# Fitting a minibinder to the surface of a RidA family protein

The surface covered by this binder belongs to a RidA family protein. It combines a stretch of loop and short helix near the N-terminus, a later helix bearing nonpolar and basic side chains, and a nearby strand. The binder is a helical miniprotein of 75 residues. Nothing here is measured: the structures and outcomes all come from computational prediction.

Target sequence: MLEPISPNPESDAKLAYSQGMVVRGETRTLYISGQVAADAAGQVAPDFEGQVRQVWTNLIGVLSAANMKVTDLIKVTAFLTDTKDFPVYVKLRAEFLSGHKPTSTLLVVSALARPEWKIEVEAVAVSTSG

Starting binder sequence: SLKEELEKEFEEFIDYAKKNGKSPTSTLENLYYNAIKFMEKKGITDEKITEEYYDFAFDIFEKNYPESAERLKNQ

Predicted structure:
């Protein structure tokens, strides 16, 4: 059972994410390594939007391999390299999450492991229905 | 106007964010989120207009967090 939690319940309506999530009952927990913007062939889109879509495609691929969905995400941590990219990231994240609000951390870092990578995302998911 | 309506929502969120100790980065993220939800509600889909709403969100952020906005511009 995934339960969003907040010290100020009205805050969840105003935020793009949950302040916390409580997990109850028997569960499977998936820790998802940082997903980078490379596709299966190692190709990286030159633009940020293409990279975000590839990162989320890769994240969903890991979820699917565990028989999980984006609604099973409880924590998402995103590392961007440029704050100008925030609006595109926020928009695409909302599209992929389809109203689901995992807990979230969004950072701007000076660099990722490769200079062409504009985004990396790690996550935790929990299956509450088996 | 639509922007005046949205500005009111932004100011209300910023007051909330300051009272609850939200970081400037978290505040900006949620201003963009609120702008996106507002545009979806009003049926605004034109790319140039949506960019104007993102710029507006940043302008309101800058007004309330001038030091943080300056650091972001210099990255």
């Amino acid at each position: 059972m995934l339960e969003p939690i907040s010290p100020n319940p009205e805050s969840d309506a105003k935020l793009a994410y949950s302040q916390g999530m409580v997990v109850r009952g028997e569960t499977r927990t998936l820790y998802i390594s940082g997903q980078v913007a490379a596709d299966a062939a190692g190709q990286v889109a030159p633009d940020f939007e293409g990279q975000v879509r590839q990162v989320w495609t890769n994240l969903i691929g890991v979820l699917s391999a565990a028989n999980m969905k984006v609604t099973d995400l409880i924590k998402v941590t995103a590392f961007l390299t440029d704050t100008k990219d925030f609006p595109v990231y926020v928009k695409l994240r909302a599209e992929f999450l389809s109203g689901h609000k995992p807990t979230s951390t969004l950072l701007v870092v000076s660099a990722l492991a490769r200079p062409e990578w504009k985004i990396e995302v790690e996550a935790v998911a929990v299956s509450t229905s088996g | 106007s639509l922007k005046e309506e949205l500005e009111k929502e932004f100011e209300e969120f910023i007051d909330y964010a300051k009272k609850n100790g939200k970081s400037p980065t978290s505040t900006l993220e949620n201003l963009y989120y609120n702008a996106i939800k507002f545009m979806e509600k009003k049926g605004i889909t034109d790319e140039k207009i949506t960019e104007e709403y993102y710029d507006f969100a940043f302008d309101i952020f800058e007004k309330n967090y001038p030091e943080s906005a300056e650091r972001l511009k210099n990255q």

At the start, binder helix 1 lies along target N8 to L15, while helix 2 reaches from target L15, A16 and Y17 to F86, V90 and R93. Each design changes binder residues in the parent sequence, meaning the best sequence so far, and is compared with it.

## 1. T25V/L28E

Binder T25 and L28, both in helix 2, rest against target F86. Under T25V/L28E, binding to the target is predicted to be worse, and the starting sequence remains the parent. The variant cannot be placed reliably, so its contacts are unknown. A carboxylate beside a phenyl ring is plausibly costly, although the loss of the threonine hydroxyl may also matter.

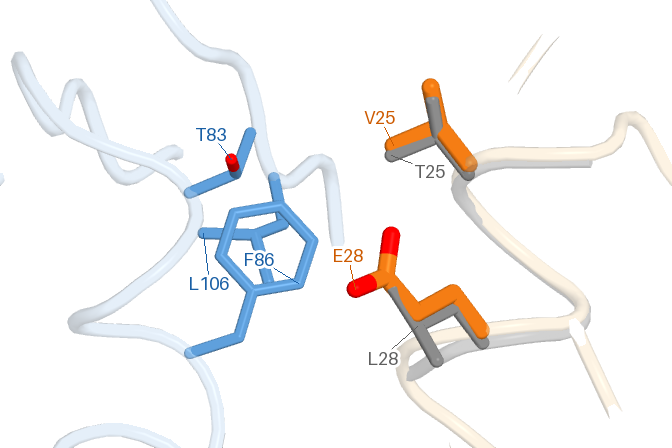
T25V/L28E laid onto the parent's pose, with old side chains in gray, new ones in orange, and target T83, F86 and L106 in blue. The close-ups each come from a single predicted structure, whose polar contacts are dashed; the description keeps to bonds found in a majority of the models.

## 2. Y16I/E29D

Binder Y16 in helix 1 touches and hydrogen bonds to target S11. E29 in helix 2 forms a salt bridge with target R93 and contacts L106. Y16I/E29D is likely an improvement and becomes the parent sequence.

I16 only grazes S11, while the shorter D29 keeps both of the glutamate's contacts. Elsewhere, binder N30 gains a hydrogen bond to target Y17, binder N34 gains one to the target K14 backbone, and binder Q75 meets target V108. The smaller side chains may let the binder settle closer, but neither can be credited alone.

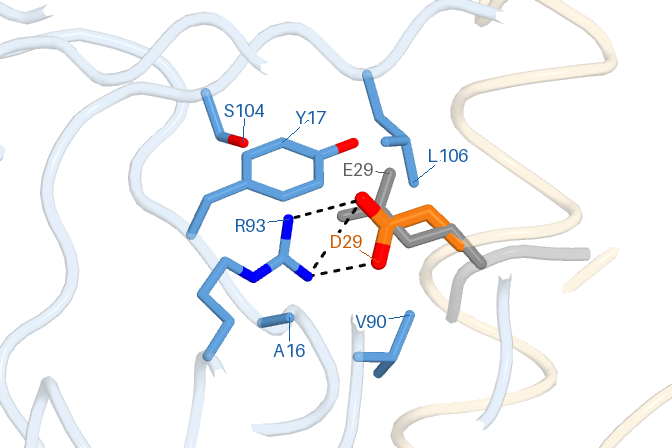
E29D with target Y17, R93 and L106.

## 3. N30H/Y32W/N34H

In binder helix 2, N30 contacts target L15 and hydrogen bonds to Y17 and the A16 backbone. Y32 covers target F86, P87 and V90, and N34 bonds to the target K14 backbone. Predicted binding by this variant trails far behind that of the parent sequence, which stays. No dependable pose emerges. Three bulkier rings may crowd this face and disrupt the asparagines' hydrogen bonds.

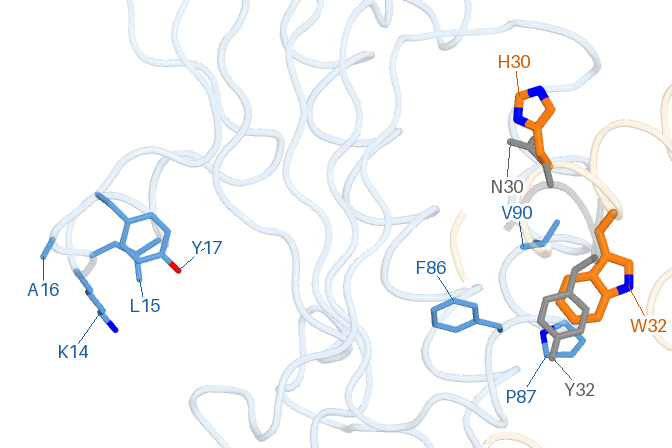
Y32W and N30H with target L15, A16, Y17, F86, P87 and V90.

## 4. Y32R/Y54R

Binder Y32 lies on target F86, P87 and V90, and Y54 reaches the same proline from helix 3. Under Y32R/Y54R, binding is predicted to be much worse, and both tyrosines are retained. The variant's placement is uncertain. Flexible, charged arginines are probably poor substitutes for aromatic rings over this nonpolar patch.

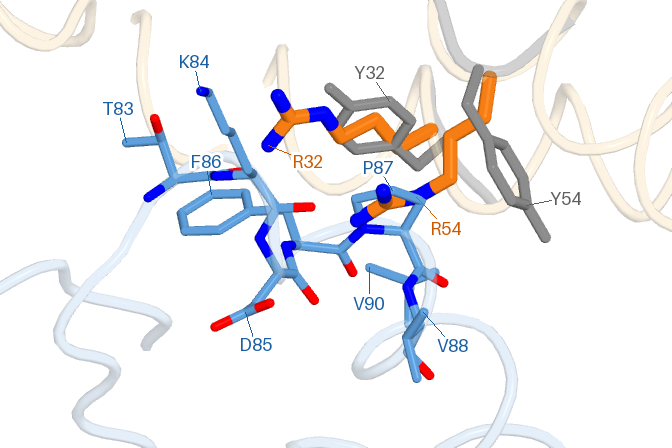
Y32R/Y54R laid onto the parent's pose, near target F86, P87 and V90.

## 5. N30Q/Y33F

Binder N30 hydrogen bonds to target Y17 and the A16 backbone. Y33, a turn along helix 2, contacts target K14, L15 and A16. N30Q/Y33F is likely a wash, so the parent sequence is unchanged.

Q30 bonds to the backbone of target K14 and A16 and still touches L15, while F33 contacts target A16, V90 and A94. Binder N20 gains a hydrogen bond to target S11, and binder N34 loses its bond to K14. Keeping an amide and an aromatic ring seems to allow a roughly even exchange of contacts.

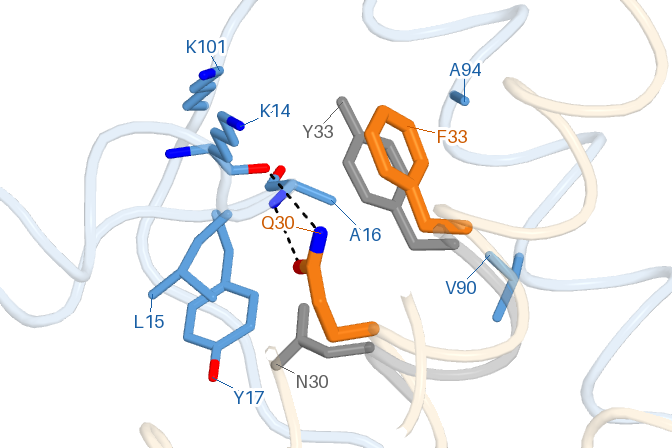
Y33F and N30Q with target K14, L15, A16, V90 and A94.

## 6. D29E/Y33N

Binder D29 pairs with target R93 and touches L106, while Y33 lies against target K14, L15 and A16. Modelled binding by the D29E/Y33N variant falls short of the parent's, and the changes are dropped. Its pose is too uncertain to show contacts. Glutamate preserves the charge, so losing the ring's broad packing surface is a plausible, though unisolated, cause.

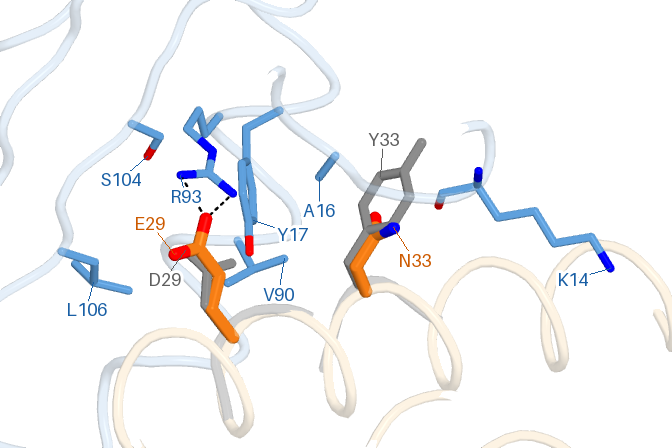
D29E/Y33N with target K14, A16, R93 and L106.

## 7. S26G/E51L/F58W

Binder S26 in helix 2 hydrogen bonds to target Y17. E51 and F58 in helix 3 make no consistent contact with the target. Under S26G/E51L/F58W, binding is predicted to be better, and all three changes enter the parent sequence.

W58 now reaches target T83, G26 only brushes Y17, and L51 still has no regular partner. Binder T25 eases off target F86. The larger indole may add useful packing, and glycine may make room for Y17, but their contributions cannot be separated.

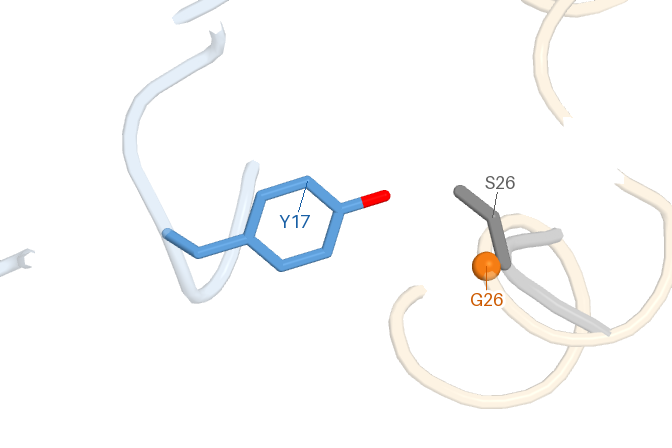
S26G beside target Y17.

## 8. E9Q/L28A/L72A

Binder E9 in helix 1 skims target K14, and L28 rests on target F86. L72 in helix 4 sits against target T83 and hydrogen bonds to it through its own backbone. E9Q/L28A/L72A is likely a major setback and is not kept. The prediction gives no trustworthy arrangement. Trimming both leucines probably removes nonpolar packing at the interface and may loosen the binder's fold.

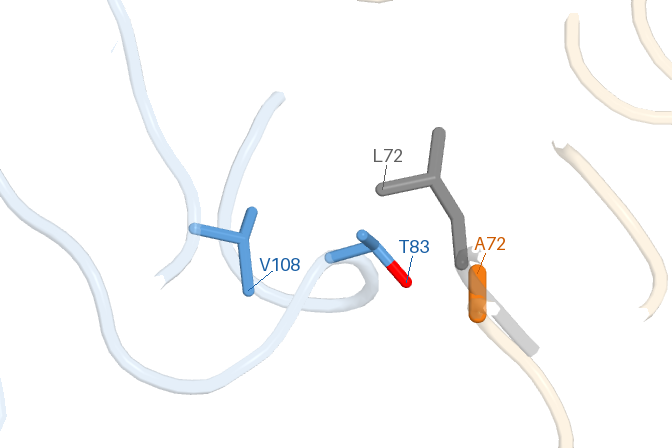
L72A with target T83 and V108.

## 9. K22F/Y32T

Binder K22, in the loop after helix 1, lightly touches target L15, Y17 and Q19. Y32 spans target F86, P87 and V90. Predicted binding by the K22F/Y32T variant trails that of the parent sequence, which is retained.

F22 settles against L15 and Q19, and binder E12 and I16 pick up target K14 through a salt bridge and packing, respectively. T32 keeps P87 and V90 but misses F86, and binder L72 loses its backbone bond to target T83. The losses along this target helix may outweigh the gains.

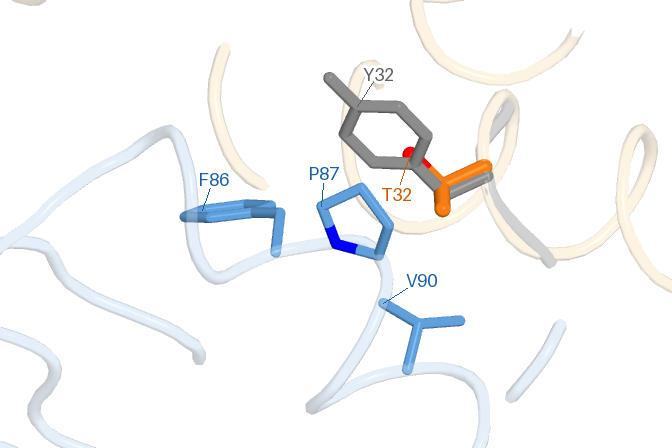
Y32T with target F86, P87 and V90.

## 10. T25V/Y33W

Binder T25 now makes only glancing contact with target F86 and L106, while Y33 sits among target L15, A16, V90 and A94. Under T25V/Y33W, binding is expected to be worse, so neither change is kept.

V25 contacts F86, W33 gains target K14 but leaves A94, and binder F13 also meets K14. These contacts do not explain the decline.

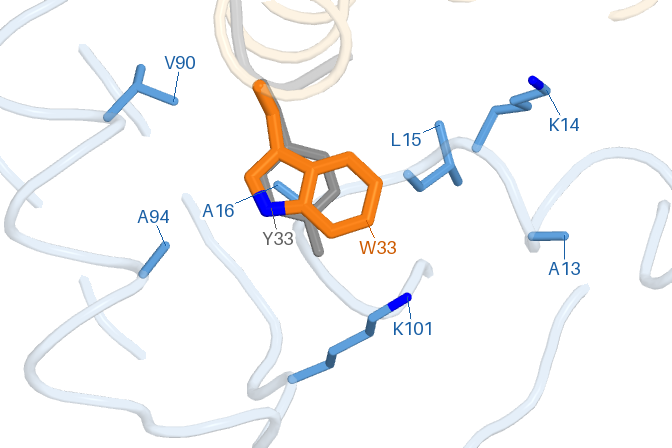
Y33W with target K14, L15, A16, V90 and A94.

## 11. K22L/D29E

Binder K22 grazes target L15, Y17 and Q19, and D29 engages target R93 and L106. K22L/D29E likely makes little difference, and the parent sequence stands.

L22 is as loosely engaged as the lysine, while E29 keeps the aspartate's contacts and adds Y17. Binder F13 and I16 gain target K14, and N20 bonds to target Q19. In exchange, binder I16 leaves target S11, N30 stops packing against target Y17, and L72 loses its bond to target T83. Either acid appears able to serve R93.

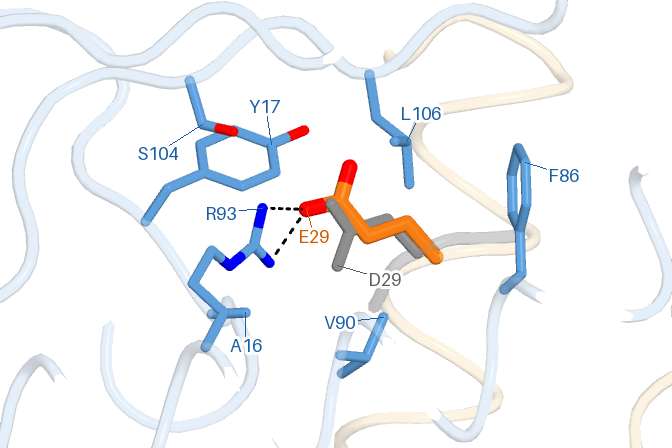
D29E with target Y17, R93 and L106.

## 12. F13H/N30R

Binder F13 in helix 1 and N30 both contact target L15, and N30 also hydrogen bonds to target Y17 and the A16 backbone. Computed binding by the F13H/N30R variant falls far below that of the parent sequence, so it is set aside. No clear binding mode appears. Arginine may be too long for the amide's niche, and histidine offers L15 a more polar partner.

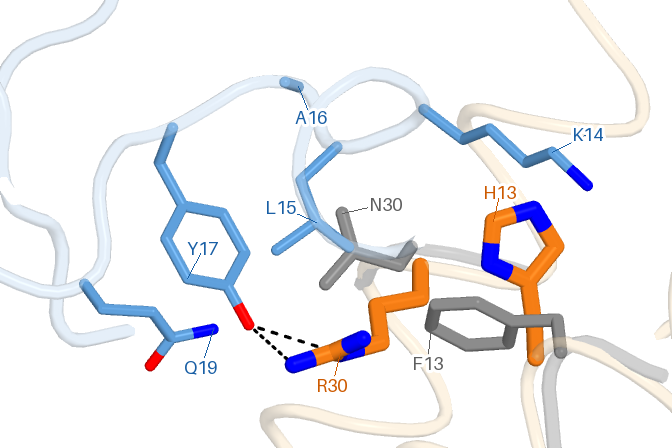
N30R and F13H with target L15, A16 and Y17.

## 13. E9K/D29S

Binder E9 is just within reach of target K14, while D29 forms the salt bridge with target R93 and touches L106. Under E9K/D29S, binding is predicted to be far worse, and the parent keeps both acids. The complex is too uncertain to read. Serine cannot balance the charge of R93, and K9 may repel K14, so either change could contribute.

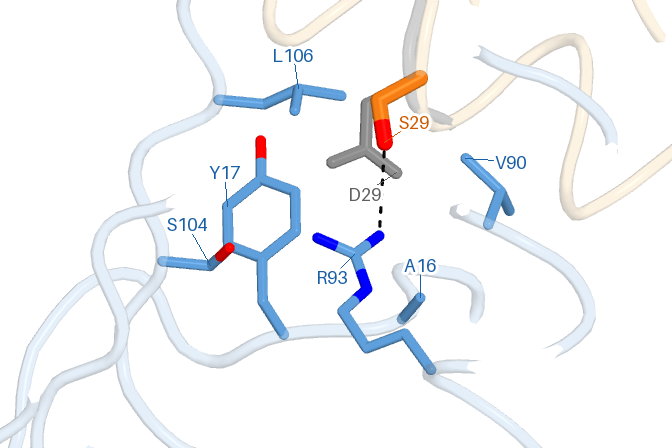
D29S with target Y17, R93 and L106.

## 14. E9L/D29A

The same binder acids, E9 near target K14 and D29 paired with target R93, become nonpolar here. E9L/D29A is likely a large setback and is discarded. Again the binder finds no reliable position. Since no positive charge is added this time, the missing salt bridge is the simplest explanation for both results, although both designs also remove E9.

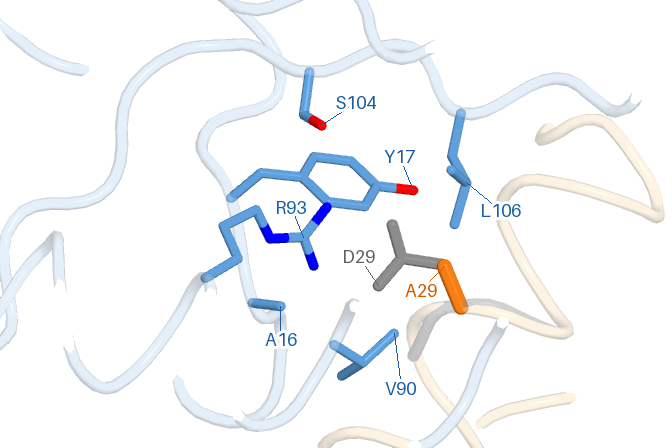
D29A laid onto the parent's pose, near target Y17, R93 and L106.

## 15. Y54S/Q75T

Binder Y54 lies against target P87, and the C-terminal Q75 against target V108. Predicted binding by the Y54S/Q75T variant trails that of the parent sequence, which carries on unchanged. S54 and T75 keep the same partners, so the contacts give no clear reason. The smaller side chains may simply cover less nonpolar surface.

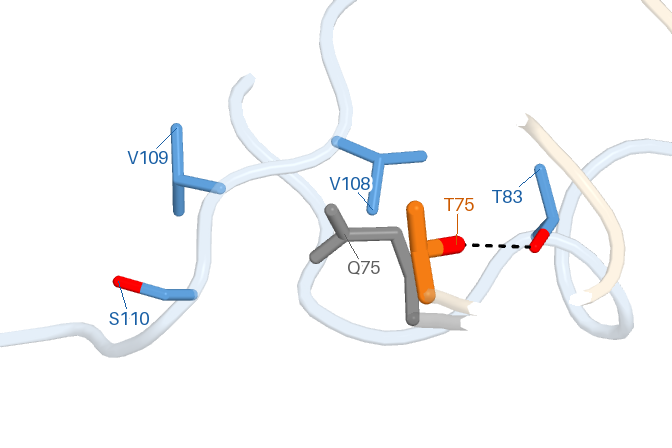
Q75T with target T83, V108, V109 and S110.

## 16. F13M/K22L

Binder F13 rests on target L15, and K22 skims target L15, Y17 and Q19. Under F13M/K22L, binding is predicted to be better, and both changes are kept.

M13 contacts target K14 as well as L15, while L22 remains a light contact. Binder E12 gains a salt bridge with K14, binder I16 packs against the same lysine, and binder K19 meets target N8. Binder N30 loses its packing against target Y17. Flexible methionine may help helix 1 fit, but it is never tested apart from K22L.

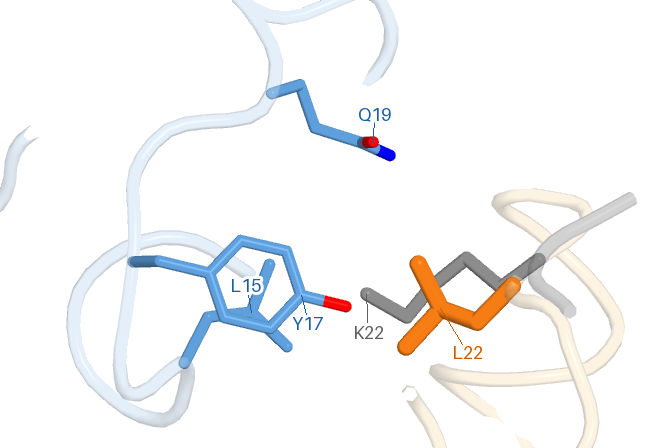
K22L with target L15, Y17 and Q19.

## What the predictions favor

Design 16 is the best overall, with predicted binding far better than at the start. It carries F13M/Y16I/K22L/S26G/E29D/E51L/F58W.

Final binder sequence: SLKEELEKEFEEMIDIAKKNGLSPTGTLDNLYYNAIKFMEKKGITDEKITLEYYDFAWDIFEKNYPESAERLKNQ

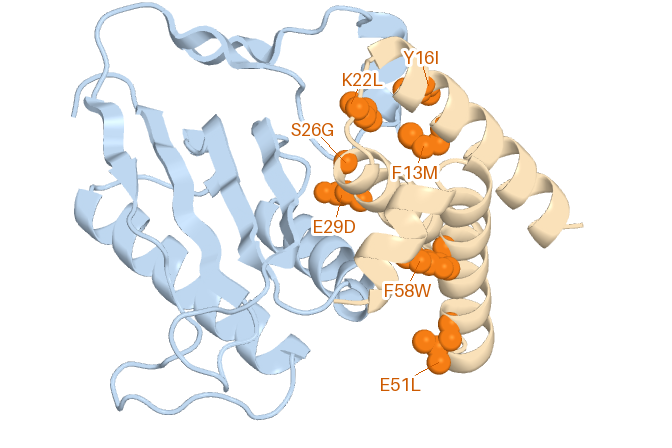
The whole final complex, with the target in pale blue, the binder in pale orange, and side chains that differ from the start as orange spheres.

Because every design combines changes, preferences at single positions are inferences. The predictions favor an interface centered on binder helix 2. Position 29 calls for an acid, aspartate or glutamate, facing target R93. Amides suit position 30, which bonds to target Y17 and the A16 backbone, and position 34, which bonds to the target K14 backbone. Tyrosine at 32 and tyrosine or phenylalanine at 33 cover the target's nonpolar surface around F86, P87, V90 and A16.

Around this center, the favored binder has sizable nonpolar or aromatic side chains: L28 on target F86, Y54 on target P87, and W58 and L72 on target T83. Binder I36, never varied, covers target V90 and K91. In helix 1, M13 and I16 lie against target K14 while E12 pairs with its charge.

The predictions disfavor designs that remove the acid at 29, put charges against target F86 and P87, place histidine or arginine at 30, or shrink the leucines and tyrosines that cover the target. Designs with tryptophan at 32 or 33 also fare worse, which suggests that a single aromatic ring is the better size at both positions.